# Mutating a minibinder against an RNA helicase

The target, an animal RNA helicase or one domain of it: MEVFVDDETKLTLHGLQQYYCKLKDSEKNRKLFDLLDVLEFNQVVIFVKSVNRCVALSQLLVEQNFPAIAIHRGMTQEERLSRYQQFKDFQRRILVATNLFGRGMDIERVNIVFNYDMPEDSDTYLHRVARAGRFGTKGLAITFVSDETDAKTLNEVQDRFEVNVAELPDEIDISSYIEQSR

The starting binder, 63 residues long: QSFFFFLLLFLFKYADFLDESEFRELLEKQREYRREGPYTREEFEELFREFYDLLREFIRRNQ

Co-folded model of the target and the binder:
């Protein structure tokens, strides 16, 4: 079954640099930490598939002195909004989250979106990566692909949205995904 | 700090085999170990064995 994708959605995604990393699940943490060390950003969102992974990954990041905070579907709305305010105020510049769309929370634009865990389907992919490309601004989306199911979802994304999601190059032009604030 | 970070990595690896209460119990245990140091090498080995045994028991319950 195929869903029509309007021209505004296609323009949003085409204004966004989208890459994947093929790796084993056990390699994701090291790759994430390495990328966070070399990429320039004001704010980053990292999407994970479960509450437990969200809590654990945020703690691993904090232990490595990354300014991370977790928001997940297991929290009350009041706690999610409080933590989101800390993220919005740059008290914590890295948000680790489960999917929150449809739960009364709209995550504003960020420089980089990570799909640490591949989303379940192309709709979820769009909702996540649009945080970086929302309203047509520059952004970067990096998706970890660790098994055949992940690869199938990536193919569905590329087919449905008519985009090419390339393997992440060794060097990324920072000016291509970050807007400098004045 | 590397032992306690290793426990977090280990807990993360098995996070989806645990319910949320079991996960929280192990996470709190890791935090307690961290607060109560320092330890001898033999004590680290005992802490890891205790942590690992509890983790394996939780995983078995959820199979």
């Amino acid at each position: 079954m195929e869903v029509f994708v309007d021209d505004e959605t296609k323009l949003t995604l085409h204004g966004l640099q989208q890459y994947y990393c093929k790796l084993k699940d056990s390699e994701k943490n090291r790759k994430l930490f390495d990328l966070l060390d070399v990429l320039e950003f004001n704010q980053v969102v990292i999407f994970v598939k479960s509450v437990n992974r969200c809590v654990a990954l945020s703690q691993l990041l904090v232990e490595q002195n990354f300014p991370a905070i977790a928001i997940h579907r297991g929290m009350t709305q009041e706690e999610r909004l409080s933590r989101y305010q800390q993220f919005k105020d740059f008290q914590r510049r890295i948000l680790v989250a489960t999917n929150l769309f449809g739960r009364g929370m709209d995550i504003e634009r960020v420089n980089i979106v990570f799909n640490y865990d591949m989303p379940e389907d192309s709709d979820t992919y769009l909702h996540r990566v649009a945080r970086a490309g929302r309203f047509g601004t520059k952004g970067l989306a990096i998706t970890f692909v660790s098994d055949e199911t992940d690869a199938k979802t990536l193919n569905e994304v590329q087919d449905r949205f008519e985009v090419n999601v390339a393997e992440l190059p060794d060097e990324i032009d920072i000016s291509s995904y970050i807007e400098q604030s004045r | 700090q590397s032992f306690f970070f290793f426990l977090l990595l280990f807990l993360f690896k098995y996070a989806d085999f645990l319910d949320e209460s079991e996960f929280r119990e192990l996470l709190e245990k890791q935090r307690e170990y961290r607060r109560e140091g320092p330890y001898t090498r033999e004590e680290f080995e005992e802490l890891f064995r205790e942590f690992y045994d509890l983790l394996r028991e939780f995983i078995r319950r959820n199979q």

The site is largely helical. The target offers nonpolar Phe33, Val51, Val55, Ala56, Leu57 and Leu60, with Lys49, Ser50, Asn52, Arg53, Gln59 and Glu63 among their polar neighbours. All structures and outcomes here are computed, and real binding may differ.

Every mutation is in the binder, and each candidate is compared with the baseline, the best design so far.

## Asp16 to Val

Asp16, in a loop, forms salt bridges with the target's Lys49 and Arg53 and a hydrogen bond with Ser50. How does Val affect binding strength?

Result: Predicted strength falls sharply, and the binder has no reliable placement. Val can make neither kind of bond, which probably costs the loop its anchor.

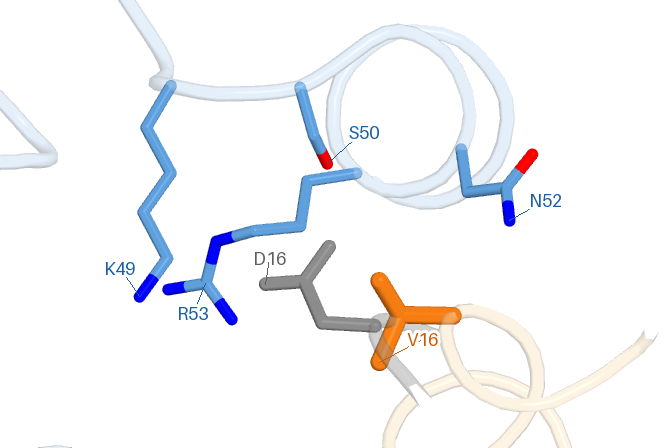
Asp16 to Val, overlaid on the earlier pose, with the old side chain gray, the new one orange, and target Lys49, Ser50, Asn52 and Arg53 blue. Each close-up shows one of several predicted models, with close polar atoms joined by dashes; a bond that most other predictions lack is treated as absent in the text.

## Leu8 to Ala

Leu8, in helix 1, rests against the target's Gln59, Leu60 and Glu63. Does Ala make the binder less sticky?

Result: No, it is predicted to be stickier, and becomes the baseline. Ala8 keeps the Leu60 contact, while binder Leu27 reaches target Val55 and binder Gln30 hydrogen-bonds to target Gln59. Less bulk may let helix 2 settle closer.

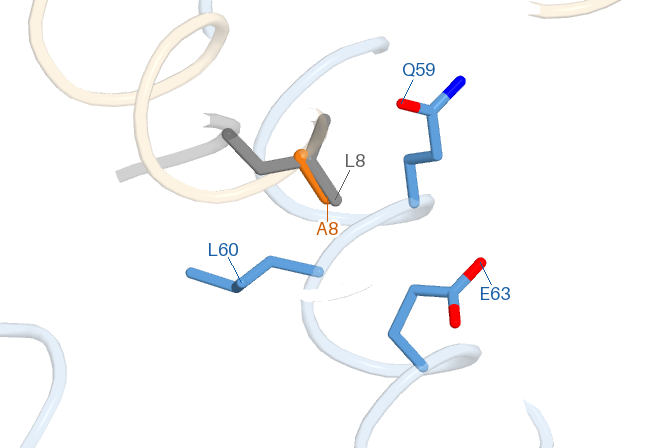
Leu8 to Ala, beside target Gln59, Leu60 and Glu63.

## Phe23 to Lys

Phe23, in helix 2, lies on the target's Asn52, Val55 and Ala56. What is the effect of Lys?

Result: Negative, and strongly so in the model, which finds no convincing pose. A charge probably sits poorly on this mostly nonpolar patch.

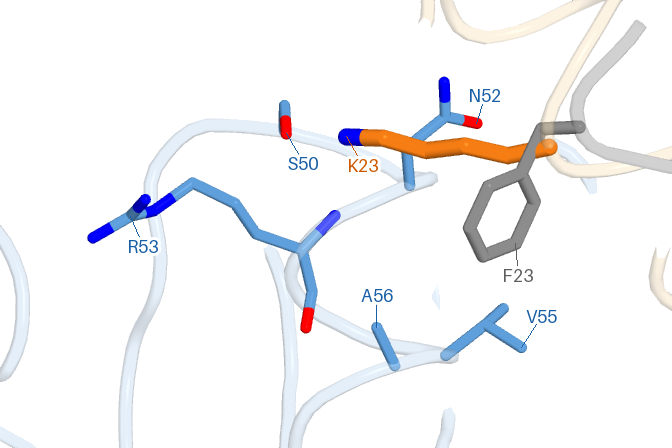
Phe23 to Lys, overlaid on the earlier pose near target Asn52, Val55 and Ala56.

## Phe12 to Met and Phe23 to Tyr

Phe12, in helix 1, touches the target's Asn29, Ala56, Leu57, Leu60 and Tyr116, while Phe23 covers the adjoining patch. Is this pair a downgrade?

Result: Yes, a large predicted downgrade, with no dependable pose. Losing one ring or adding a hydroxyl to the other could disturb the packing, but the two are not separated here.

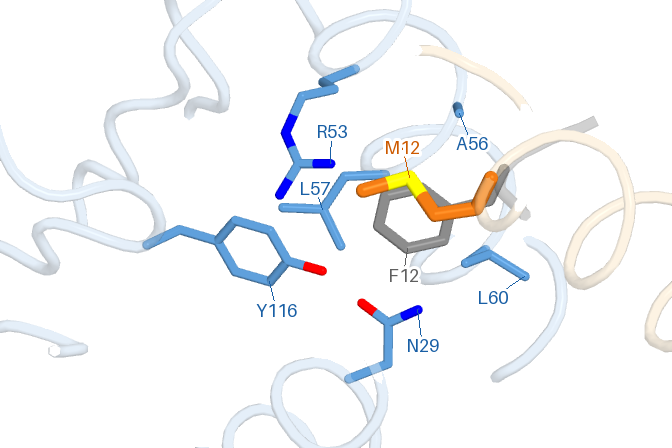
Phe12 to Met, among target Asn29, Ala56, Leu57, Leu60 and Tyr116.

## Phe10 to Leu

Phe10, in helix 1, has no lasting contact with the target. What happens to binding with Leu?

Result: It is expected to go up, and Leu10 joins the baseline. Leu makes no steady contact either, so the interface does not explain the gain.

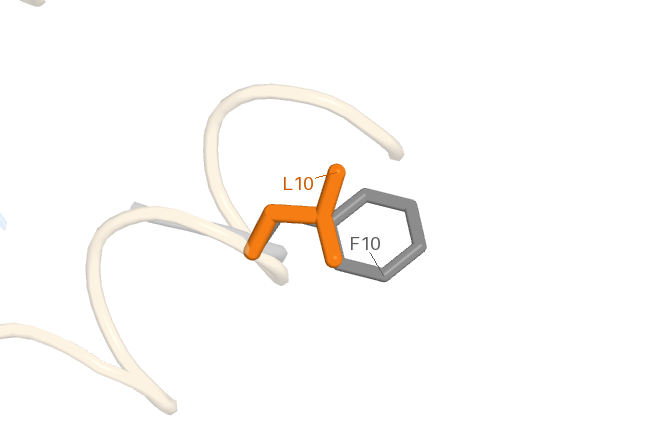
Phe10 to Leu, with no target residue nearby.

## Glu46 to Arg

Glu46, in helix 3, lies off the interface. What does reversing its charge do to binding strength?

Result: Predicted strength is essentially unaffected, and Glu stays. Arg also finds no partner on the target.

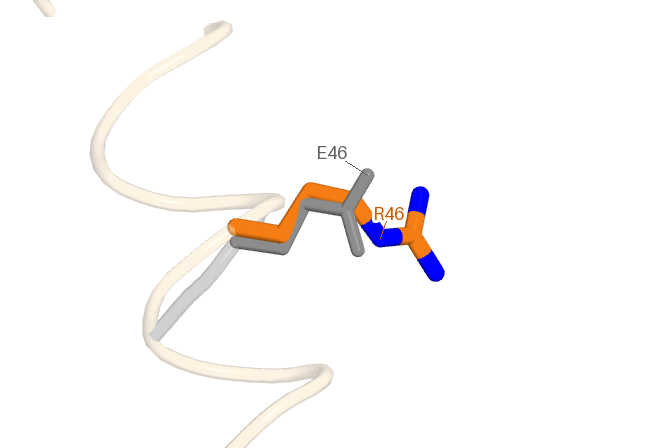
Glu46 to Arg, with no target residue in range.

## Phe5 to His

Phe5, in helix 1, packs against the target's Leu60, Glu63 and Gln64. Is the binder less sticky with His?

Result: Yes, the model makes it less sticky. His retains only Gln64, suggesting that a smaller, polar ring covers Leu60 poorly.

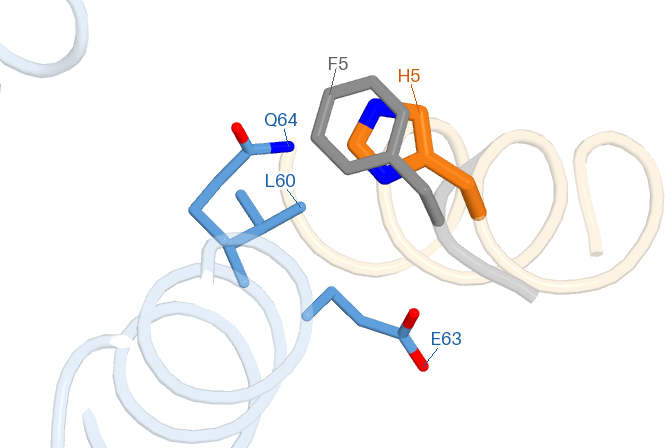
Phe5 to His, near target Leu60, Glu63 and Gln64.

## Phe3 to Leu

Phe3, early in helix 1, does not steadily touch the target. What is the effect of Leu?

Result: Neutral, by prediction, so Phe stays. Leu likewise remains out of contact.

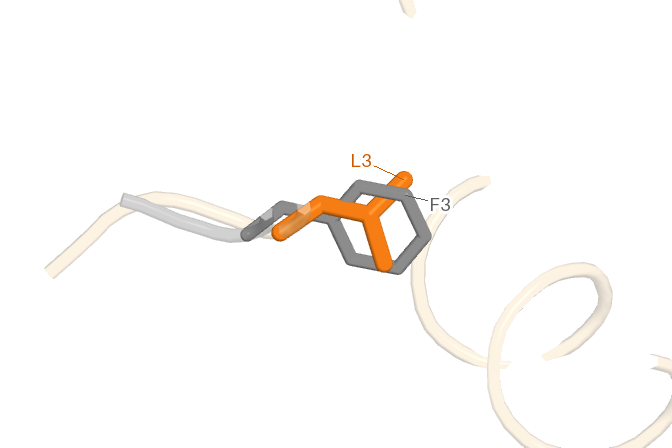
Phe3 to Leu, with no target residue close by.

## Phe4 to Met, Leu26 to Phe and Gln30 to Met

Phe4 grazes the target's Glu63. In helix 2, Leu26 makes no steady contact, and Gln30 hydrogen-bonds to the target's Gln59. Should we call this candidate a downgrade?

Result: Yes, a predicted downgrade. Met30 gives up the hydrogen bond, and binder Ala8 and Ala15 lose contacts with target Gln59 and Arg53, respectively. No single mutation can be blamed.

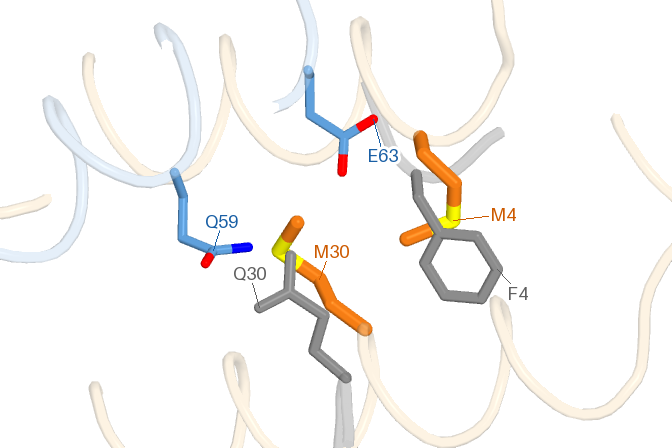
Gln30 to Met and Phe4 to Met, near target Gln59 and Glu63.

## Phe4 to Met and Leu26 to Phe

Both positions are peripheral, as before, but now Gln30 is left alone. What happens to binding?

Result: It likely goes down in the model again, so the decline does not require Met30. Met4 still skims target Glu63 and Phe26 makes no steady contact, leaving the cause unclear.

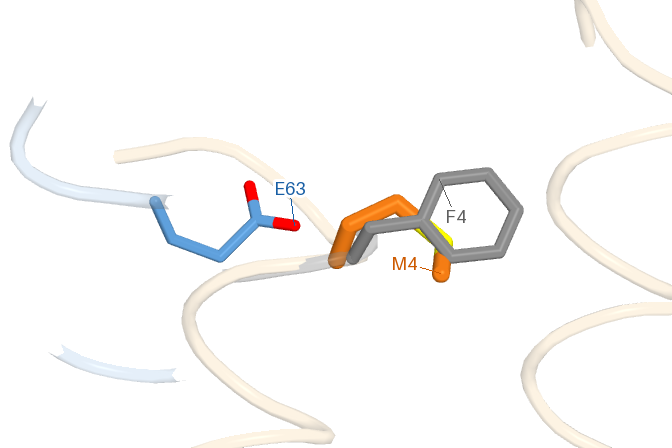
Phe4 to Met, beside target Glu63.

## Phe23 to Val, Gln30 to Met and Phe58 to Ala

Phe23 covers the target's Asn52, Val55 and Ala56, Gln30 bonds to its Gln59, and Phe58 sits off the interface in helix 3. How does binding strength respond?

Result: Predicted strength increases, and all three enter the baseline. Val23 keeps Asn52 and Val55, while Met30 only brushes Gln59 and Glu63. Binder Phe5, Phe12 and Leu27 gain contacts with target Phe33, Arg53 and Gln59, respectively. The credit cannot be divided, but a small nonpolar residue evidently fits at position 23, and Gln30's hydrogen bond appears dispensable.

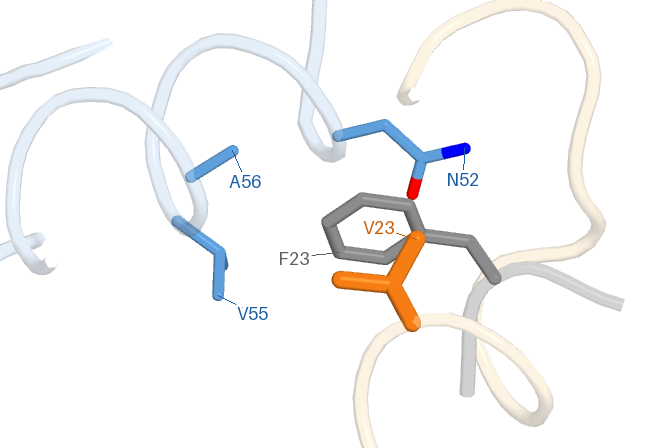
Phe23 to Val, against target Asn52, Val55 and Ala56.

## Asp19 to Thr

Asp19, in the loop, only brushes the target's Asn52. Does Thr make the binder less sticky?

Result: No, it is predicted to be about equally sticky, and Asp stays. Thr makes the same glancing contact, so the charge seems unimportant here.

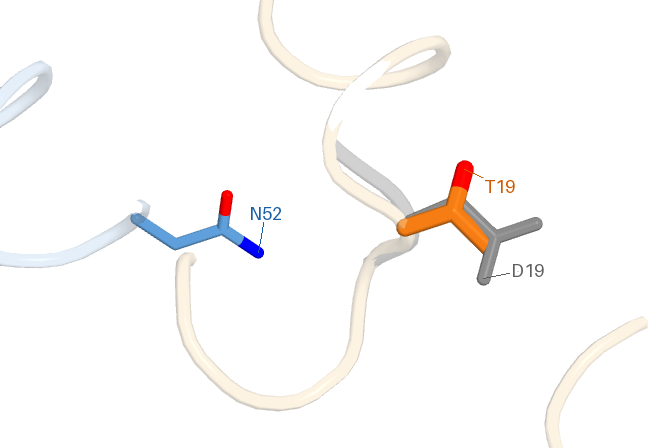
Asp19 to Thr, next to target Asn52.

## Phe4 to His and Phe17 to Lys

Phe4 skims the target's Glu63, and Phe17, in the loop, has no steady partner. What is their joint effect?

Result: Positive, in the prediction, and both are carried forward. Their own contacts hardly change, but the salt bridge to target Glu63 passes from binder Arg34 to Arg35. Polar residues may suit these peripheral positions, though neither is tested alone.

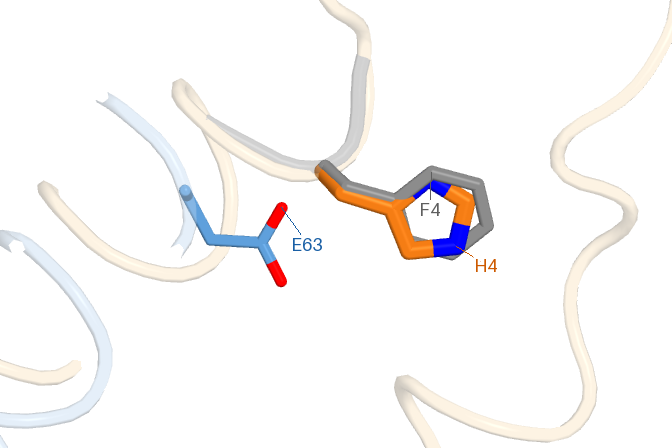
Phe4 to His, beside target Glu63.

## Phe5 to Leu and Phe12 to Met

Phe5 touches the target's Phe33, Leu60, Glu63 and Gln64, and Phe12 its Arg53, Ala56, Leu57, Leu60 and Tyr116. Is this candidate a downgrade?

Result: Yes, the model rates it below the baseline. Leu5 loses Phe33 and Leu60, and Met12 loses Arg53. Broad rings probably fill this surface better, although either mutation could drive the decline.

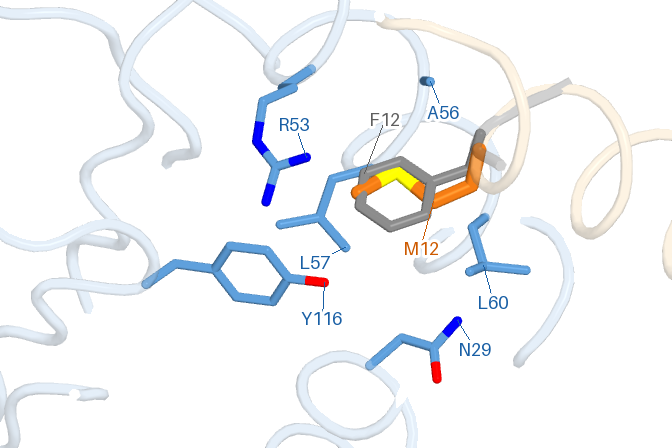
Phe12 to Met, with target Arg53, Ala56, Leu57, Leu60 and Tyr116.

## Leu9 to Ile and Leu18 to Phe

Leu9, in helix 1, leans on the target's Leu60, and Leu18, in the loop, bonds to its Asn52 through the backbone. What happens to binding?

Result: It is expected to drop steeply. Ile9 hardly reaches Leu60, while Phe18 keeps the backbone bond. Branching near the helix backbone or extra bulk in the loop may be responsible, but the contact changes look modest for such a fall.

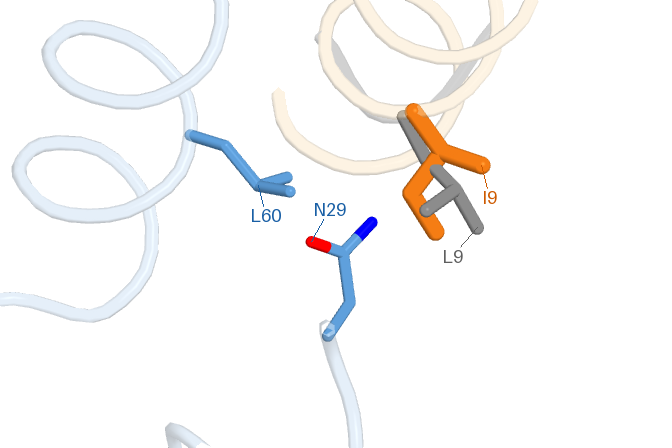
Leu9 to Ile, with target Asn29 and Leu60.

## Arg24 to Gln and Glu46 to Arg

Neither Arg24, in helix 2, nor Glu46 holds a contact with the target. What is the impact on binding strength?

Result: Predicted strength is about the same, and the baseline stands. Gln24 merely grazes target Val55, and Arg46 again has no partner.

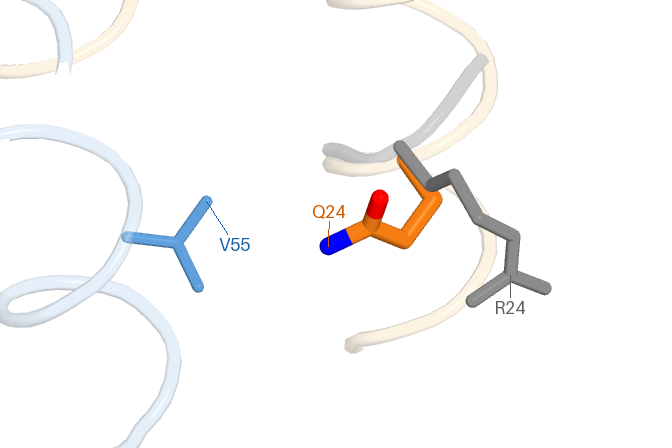
Arg24 to Gln, near target Val55.

## Tyr14 to Gln, Lys29 to Ile and Phe44 to Glu

These residues sit in helices 1, 2 and 3, respectively, and none steadily touches the target. Does the binder become less sticky?

Result: Yes, far less sticky in the model. The new residues stay off the interface, yet binder Ala8 loses target Gln59 and Glu63, and the Arg35 salt bridge disappears. Replacing aromatics with polar residues may disturb the binder's own fold, though no mutation is isolated.

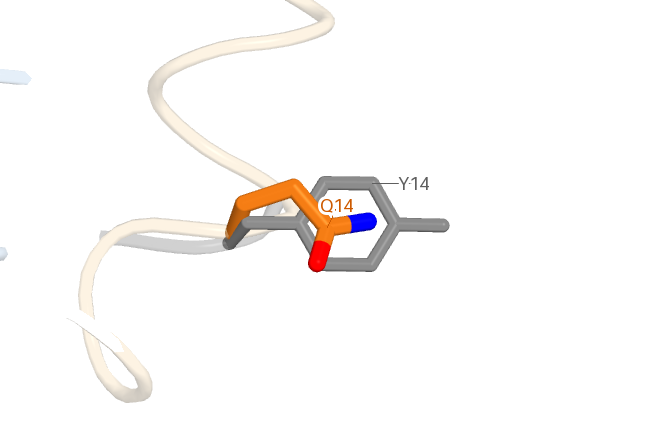
Tyr14 to Gln, with no target residue nearby.

## What this target wants

The best design carries Phe4 to His, Leu8 to Ala, Phe10 to Leu, Phe17 to Lys, Phe23 to Val, Gln30 to Met and Phe58 to Ala. It has a confidently modelled interface and is predicted to bind far better than the start.

Its sequence: QSFHFFLALLLFKYADKLDESEVRELLEKMREYRREGPYTREEFEELFREFYDLLREAIRRNQ

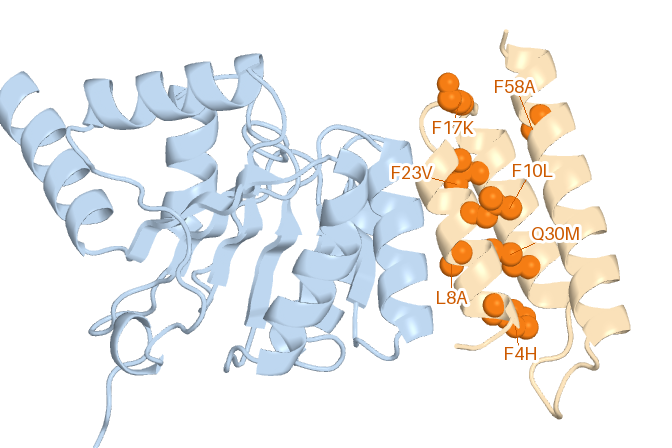
The final complex, with the target pale blue, the binder pale orange, and side chains that differ from the start as orange spheres.

The predictions favor a nonpolar face on helix 1 around the target's Leu60: Phe at binder positions 5 and 12, Leu at 9, and a small Ala at 8. In the loop they favor Asp16, which in the final model hydrogen-bonds to target Ser50 and rests against Arg53, while the backbones of binder Ala15 and Leu18 bond to target Asn52.

On helix 2, they favor a nonpolar residue such as Val at 23, against target Val55. Binder Glu20, Leu27 and Arg35 complete the interface at target Val51, Gln59 and Glu63, respectively.

They argue against a nonpolar replacement for Asp16, a charge like Lys at 23, and giving up the phenyl ring at 5 and probably at 12. Positions off the interface also call for care, since mutations there move predicted binding in both directions.